User: The target is a winged helix-turn-helix domain-containing protein from an unclassified Micromonospora.

Target sequence: MLSFGDVRLDETGRRAWIGNRLSAARLGWREFLVLRVLVQARGLPCTAERIWHAMPAAMRPPRTNQIGVIIHRLRARLGRELIVTGGGGWRVADAERPEPVRLSPPDAT

Starting minibinder, 88 residues: GLSFEERAKRQLYYIARELAGIPEEEAEELIERIFAKILRRVERVRRELGRPLSEEEKDDVADDVIDEGEEQFDELAERVRRRRARRR

Predicted complex (target, then binder):
């Protein structure tokens, strides 16, 4: 089980729980892999190129600009505020509930 | 680079082997069935639009069909595990 912010990701079932929602979202194969990269980055913005290279080669779309399409699908499935655009890429938003003892975000834009 | 058909098949084999845990030889029939469905849906969409699809549009169609196959991959993985356990 991977987690960051409001995302809890079940790698076996390709499901994500967002915040306090009772039911998990089911993800497409590439959606799961992209979200996993972002969760593993723990709030560090990931460029399309960085996400692309972190994906398994067999699952990479042909061009890096297609990562934006996958991000759009993730936003549609999970909620528009979950994935933040900034810093030349995307990151999982900080948790809506207070983060323990952190006073500043891990990155600045 | 890879053609559309090579990209779609490469994804299907990776999913079977790495994500669903199915040996490739056990997954070949399902992979061919899903691949055939991809080709049929691409042709249907082409006819509805009245123009050739871009590579990006074809990849989008393939992604949708491959995602629709999730339960079939999971069911096959379970059957393979049960069959192999009984045959030991």
């Amino acid at each position: 089980m991977l987690s960051f912010g409001d995302v809890r990701l079940d790698e076996t079932g390709r499901r994500a729980w967002i915040g306090n929602r009772l039911s998990a979202a089911r993800l497409g194969w590439r959606e799961f892999l992209v979200l996993r990269v972002l969760v593993q980055a723990r709030g560090l913005p990931c460029t399309a190129e960085r996400i692309w290279h972190a994906m398994p080669a067999a699952m990479r779309p042909p061009r890096t600009n297609q990562i934006g399409v996958i991000i759009h699908r993730l936003r549609a499935r999970l909620g528009r505020e979950l994935i933040v655009t900034g810093g030349g890429g995307w990151r999982v938003a900080d948790a809506e509930r207070p983060e323990p003892v952190r006073l500043s975000p891990p990155d600045a834009t | 680079g890879l053609s559309f058909e090579e990209r779609a098949k490469r994804q299907l084999y990776y999913i079977a082997r790495e994500l669903a845990g199915i040996p490739e030889e056990e997954a070949e029939e399902l992979i061919e069935r899903i691949f055939a469905k991809i080709l049929r849906r691409v042709e249907r969409v082409r006819r509805e639009l009245g123009r050739p699809l871009s590579e990006e549009e074809k990849d989008d169609v393939a992604d949708d069909v491959i995602d629709e196959g999730e339960e079939q991959f999971d069911e096959l993985a379970e059957r393979v595990r049960r069959r192999r356990a009984r045959r030991r």

How does this design sit on the target?

Model: The structures and binding outcomes here are all computed predictions, not measurements. On binder helix 1, Tyr14, Ile15 and Leu19 cover a nonpolar patch formed by target Trp29, Pro56, Ala58 and Met59. On binder helix 3, Asp60, Asp63, Glu70 and Asp74 form salt bridges with target Arg14, Arg26, Arg30 and Arg73. Each step mutates the reference, meaning the best design so far.

User: Up, down, or flat: binding after I15V and Q72E?

Model: Binder Ile15 touches target Trp29 and Met59, while binder Gln72 has no lasting contact. Predicted binding goes far down, and the complex has no reliable arrangement, so contacts cannot show which mutation is responsible.

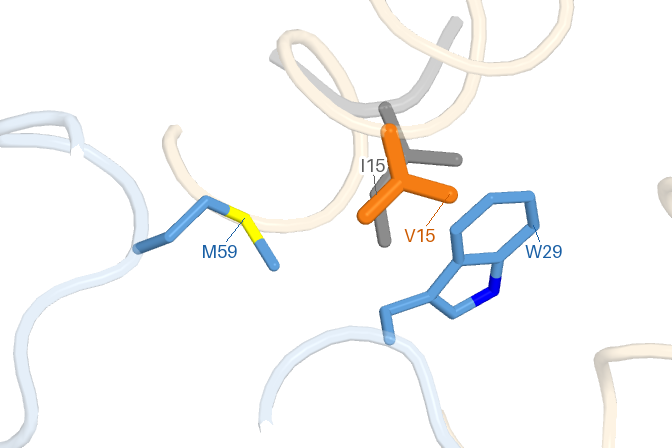
I15V beside target Trp29 and Met59, with the old side chain gray, the new one orange and target residues blue. These views use one predicted model apiece and draw its polar contacts as dashes; the discussion ignores those that don't recur across predictions.

User: Do R10W and E70G do anything to binding at all?

Model: Binder Arg10 rests against target Ala58, and binder Glu70 pairs with target Arg14 and Arg26. Yes, they weaken predicted binding. The tryptophan reaches target Ala57 as well, but the glycine only grazes target Arg14 and Trp29. Losing the glutamate's salt bridges may outweigh the added nonpolar contact.

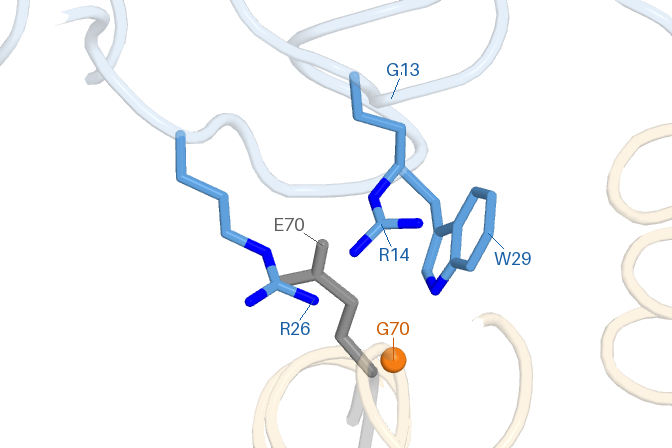
E70G with target Arg14, Arg26 and Trp29.

User: Is R10W with R44E likely to make the binder stickier?

Model: Binder Arg10 meets target Ala58; Arg44, on binder helix 2, has no regular partner. No, it is predicted to be less sticky. The tryptophan again covers target Ala57 and Ala58, but binder Ile66 and Asp67 lose their hydrogen bonds to target Trp29, which may explain the decline.

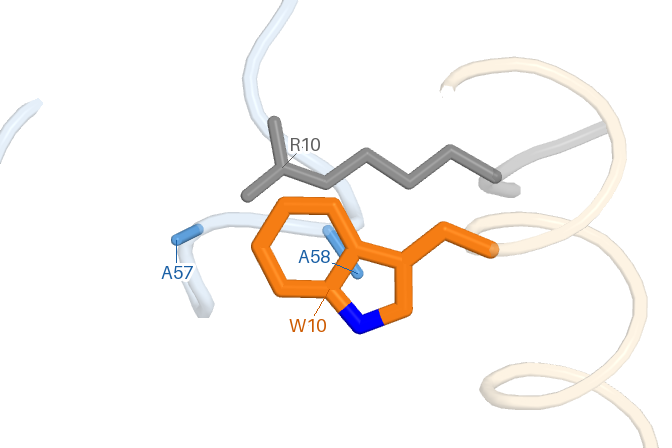
R10W with target Ala57 and Ala58.

User: Relative to the reference, is the R7P and E70L variant tighter or looser?

Model: Binder Arg7 touches target Pro62, and binder Glu70 bridges target Arg14 and Arg26. Much looser, by prediction, with no dependable placement. Proline may distort helix 1, and leucine cannot form salt bridges, so either could contribute.

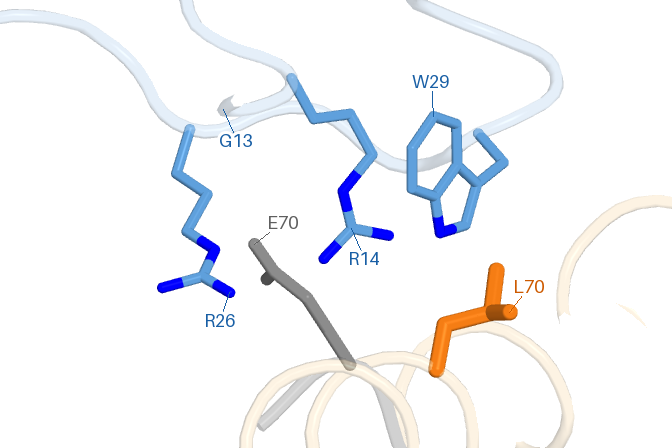
E70L with target Arg14, Arg26 and Trp29.

User: Does binding go up, go down, or stay flat with L19E and D59Y?

Model: Binder Leu19 lies against target Trp29, and binder Asp59 against target Pro62. Computed binding goes down. The tyrosine adds contact with target Pro61 and a hydrogen bond to target Arg30, but the glutamate puts a charge against target Trp29, plausibly the greater cost.

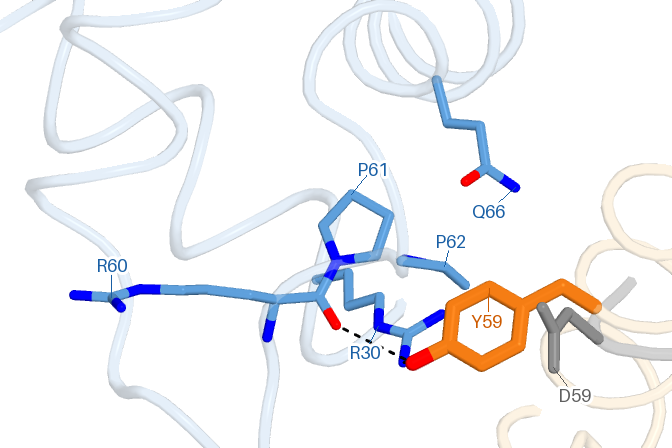
D59Y with target Arg30, Pro61 and Pro62.

User: Do Q11D and F73M affect binding at all?

Model: Binder Gln11 contacts target Met59, while binder Phe73 just brushes target Trp29. Yes, modelled binding weakens greatly, leaving the binder's position uncertain. Aspartate may be poorly suited beside the nonpolar methionine, though its effect isn't isolated.

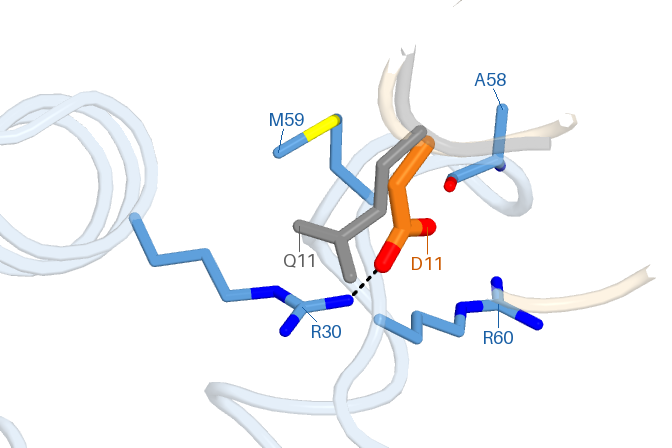
Q11D with target Arg30, Ala58 and Met59.

User: Are R10W and D63M likely to make it stickier?

Model: Binder Arg10 touches target Ala58, and binder Asp63 forms salt bridges with target Arg30 and Arg73. Yes, it is predicted to be far stickier, and both mutations enter the reference. The binder shifts, with its Trp10 on target Ala57 and Ala58 and its Met63 against target Arg30, Pro61 and Pro62. Binder Gln11 gains a hydrogen bond to target Arg30, and binder Leu19 reaches target Leu33 and Met59, although hydrogen bonds to target Trp29 are lost.

Flexible, nonpolar methionine probably suits the proline rings and the arginine's hydrocarbon stem. R10W fares worse with other partners, which points toward D63M, but neither is tested alone.

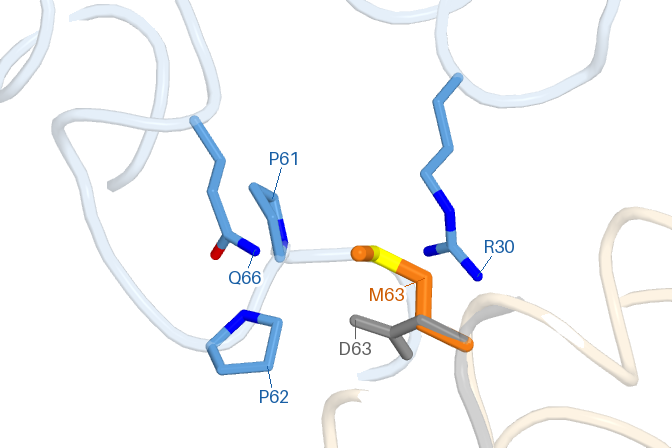
D63M with target Arg30, Pro61 and Pro62, the old binder overlaid on the new pose.

User: Against this reference, is the I15A and F73A variant tighter or looser?

Model: Binder Ile15 and Phe73 both touch target Trp29, and the isoleucine also meets target Met59. Neither; predicted affinity is about the same, so the reference stays. The alanines keep those contacts, and binder Ile66 settles against target Trp29, perhaps compensating for the lost bulk.

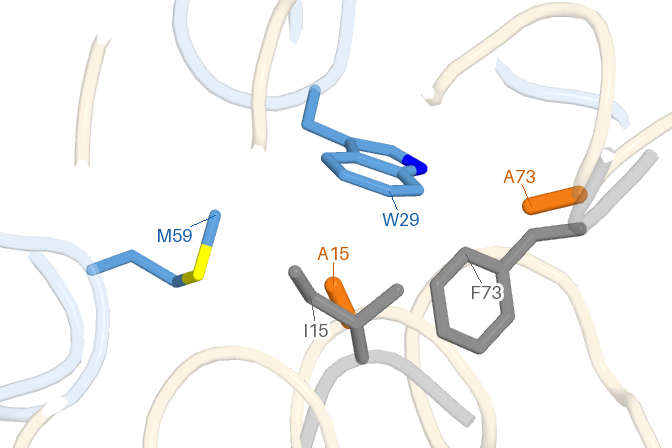
I15A and F73A with target Trp29 and Met59.

User: Up, down, or flat after D60Y and F73M?

Model: Binder Asp60 now pairs with target Arg63 and hydrogen-bonds to target Gln66; binder Phe73 touches target Trp29. Down, in the prediction. Methionine keeps the tryptophan contact, while tyrosine lies against target Pro62 and Gln66 without the aspartate's polar bonds, the likelier loss.

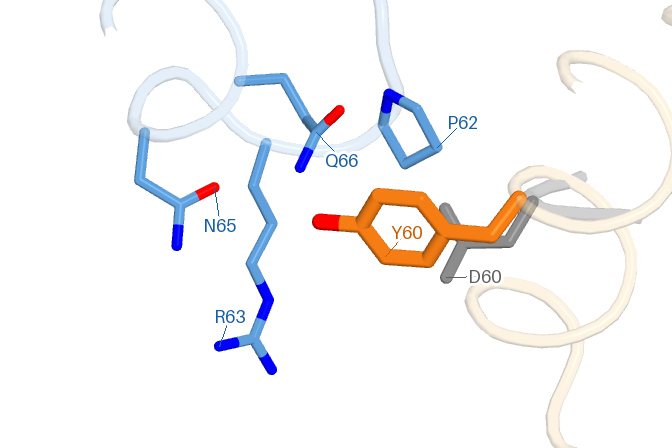
D60Y with target Pro62, Arg63 and Gln66.

User: Do Q11A and L19E make any difference?

Model: Binder Gln11 hydrogen-bonds to target Arg30, and binder Leu19 nestles among target Trp29, Leu33 and Met59. Yes, they sharply weaken predicted binding, and no trustworthy complex emerges. Alanine's side chain cannot hydrogen-bond, and glutamate probably suits that greasy patch poorly, consistent with the earlier L19E step.

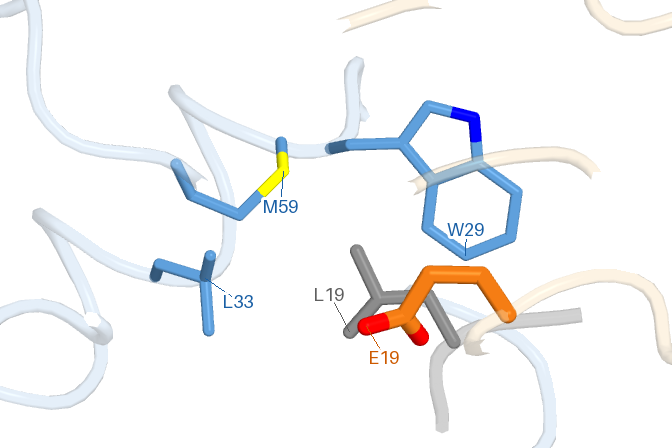
L19E with target Trp29, Leu33 and Met59.

User: Should Q11P with F73N make the binder stickier?

Model: Binder Gln11 bonds to target Arg30, and binder Phe73 leans on target Trp29. No, it is expected to be far less sticky. The binder moves: the proline touches target Met59, the asparagine has no stable partner, and binder Leu19 leaves target Leu33 and Met59. Proline removes the hydrogen bond and may also bend helix 1.

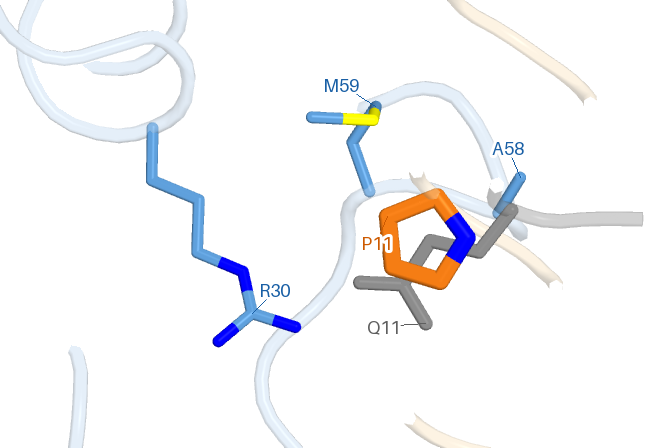
Q11P with target Arg30, Ala58 and Met59.

User: Tighter or looser than the reference with W10T and M63E?

Model: Binder Trp10 covers target Ala57 and Ala58, and binder Met63 meets target Arg30, Pro61 and Pro62. Much looser, as modelled. In a shifted arrangement, threonine retains only target Ala58, and glutamate pairs with target Arg30 and Arg73 as the original aspartate does. Binder Gln11 loses its hydrogen bond. This suggests that nonpolar contact serves binder position 63 better than salt bridges, though both positions change together.

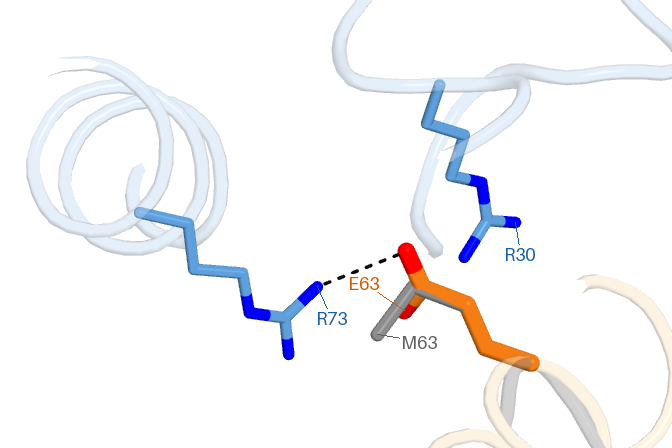
M63E with target Arg30 and Arg73, the old binder overlaid on the new pose.

User: Is binding up, down, or flat after Q11Y and E56T?

Model: Binder Gln11 bonds to target Arg30, and Glu56, on binder helix 3, forms a salt bridge with target Arg63. Computed binding is far down, with no clear docking position. Tyrosine may be too bulky, and threonine lacks the charge that attracts arginine.

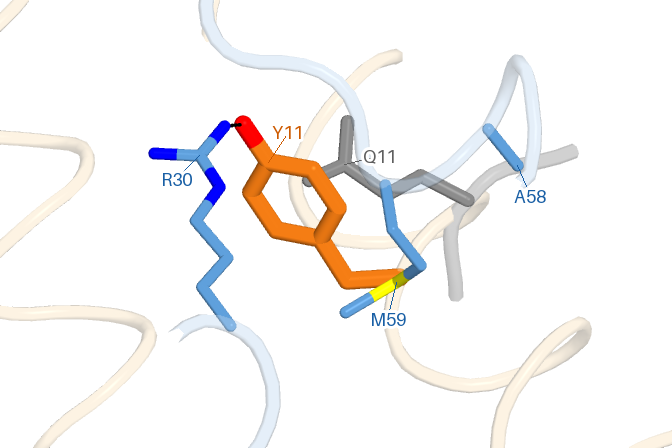
Q11Y with target Arg30, Ala58 and Met59.

User: Do Q11H and D74Y do anything to binding?

Model: Binder Gln11 engages target Arg30, while binder Asp74 bridges target Arg14 and Arg26. Yes, predicted binding weakens severely, and the binder cannot be placed reliably. Histidine may not reproduce glutamine's hydrogen bond, and tyrosine gives up the charge facing those arginines.

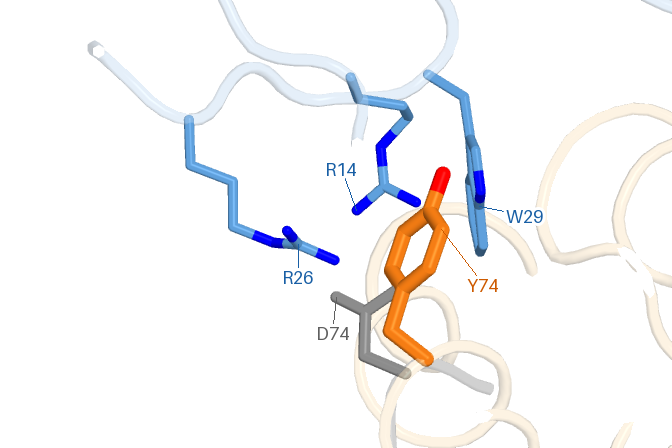
D74Y with target Arg14, Arg26 and Trp29, the variant overlaid on the earlier design's pose.

User: Are A20V and G69N likely to make it stickier?

Model: Ala20, on binder helix 1, has no lasting contact, and Gly69, on binder helix 3, only skims target Trp29. Yes, it is predicted to be stickier, and both mutations join the reference. The valine now touches target Trp29, while binder Ile15 and Phe73 leave that ring and binder Leu19 leaves target Leu33. Binder Asp67 gains contact with target Arg30, and binder Glu70 with target Gly28. Valine's larger nonpolar surface plausibly helps, though the asparagine, which has no consistent target partner, could act indirectly.

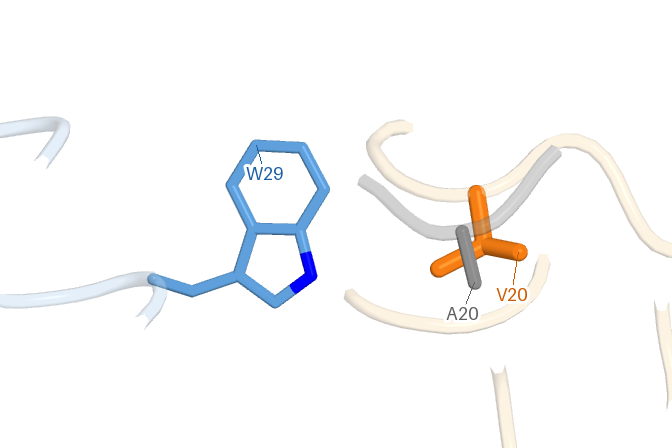
A20V with target Trp29.

User: Is the R17V and L49K variant tighter or looser than this reference?

Model: Binder Arg17, on helix 1, and Leu49, on helix 2, make no sustained target contact. Neither; predicted affinity roughly matches the reference, which stays. The replacements don't engage the target either, probably why little changes.

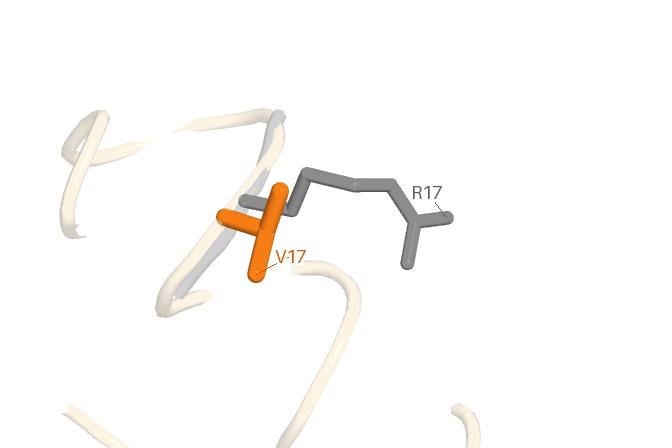
R17V, with no target residue near enough to draw.

User: Up, down, or flat with I15V and E70G?

Model: Binder Ile15 touches target Met59. Binder Glu70 lies against target Arg14, Gly28 and Trp29, hydrogen-bonding to that tryptophan's backbone. Predicted binding goes down. Valine contacts target Trp29 and Met59, but glycine scarcely reaches the target. Binder Gln11 also loses its bond to target Arg30, and binder Asp60 its salt bridge to target Arg63. Removing the glutamate is the likelier cause, since every variant replacing it fares worse.

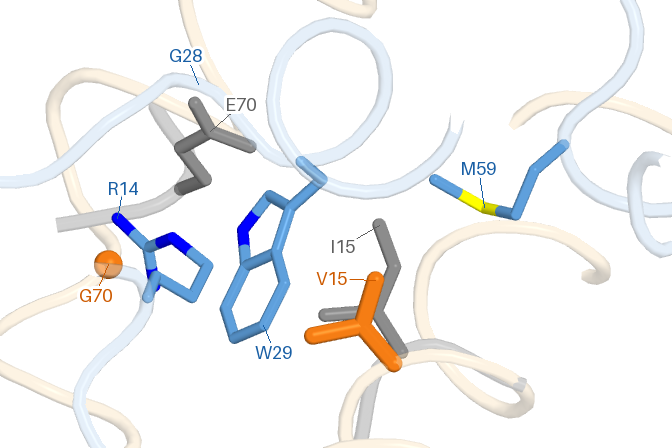
E70G and I15V with target Arg14, Gly28, Trp29 and Met59.

User: Which design is best overall?

Model: The one carrying R10W, A20V, D63M and G69N. It is predicted to bind far better than the start, with a confidently modelled interface.

Final sequence: GLSFEERAKWQLYYIARELVGIPEEEAEELIERIFAKILRRVERVRRELGRPLSEEEKDDVAMDVIDENEEQFDELAERVRRRRARRR

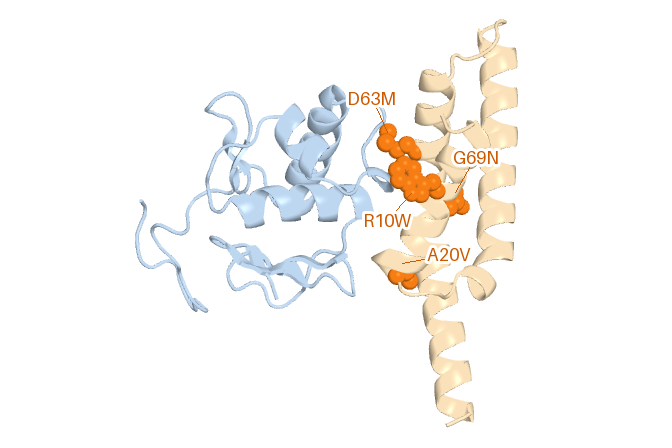
The whole final complex, with the target pale blue, the binder pale orange and side chains that differ from the start as orange spheres.

User: What does this target want from a binder?

Model: The predictions favor nonpolar contact supported by acidic side chains, although paired mutations leave individual contributions uncertain. On binder helix 1, they favor aromatic Trp10 and Tyr14 over target Pro56 to Met59, hydrophobic Leu19 and Val20 against target Trp29, and Gln11 hydrogen-bonding to target Arg30.

On binder helix 3, they favor nonpolar Met63 against target Arg30, Pro61 and Pro62. Around it, the binder's acids face arginines: Glu56 and Asp60 at target Arg63, Asp67 at target Arg30, and Asp74 at target Arg14 and Arg26. Binder Glu70 bonds to the backbone of target Trp29.

Bulk at binder positions 15 and 73 appears dispensable, at least when both become alanine. The predictions disfavor variants that replace binder Gln11, put an acid at 19 or 63, introduce proline into helix 1, or strip the acids from 56, 60, 70 or 74.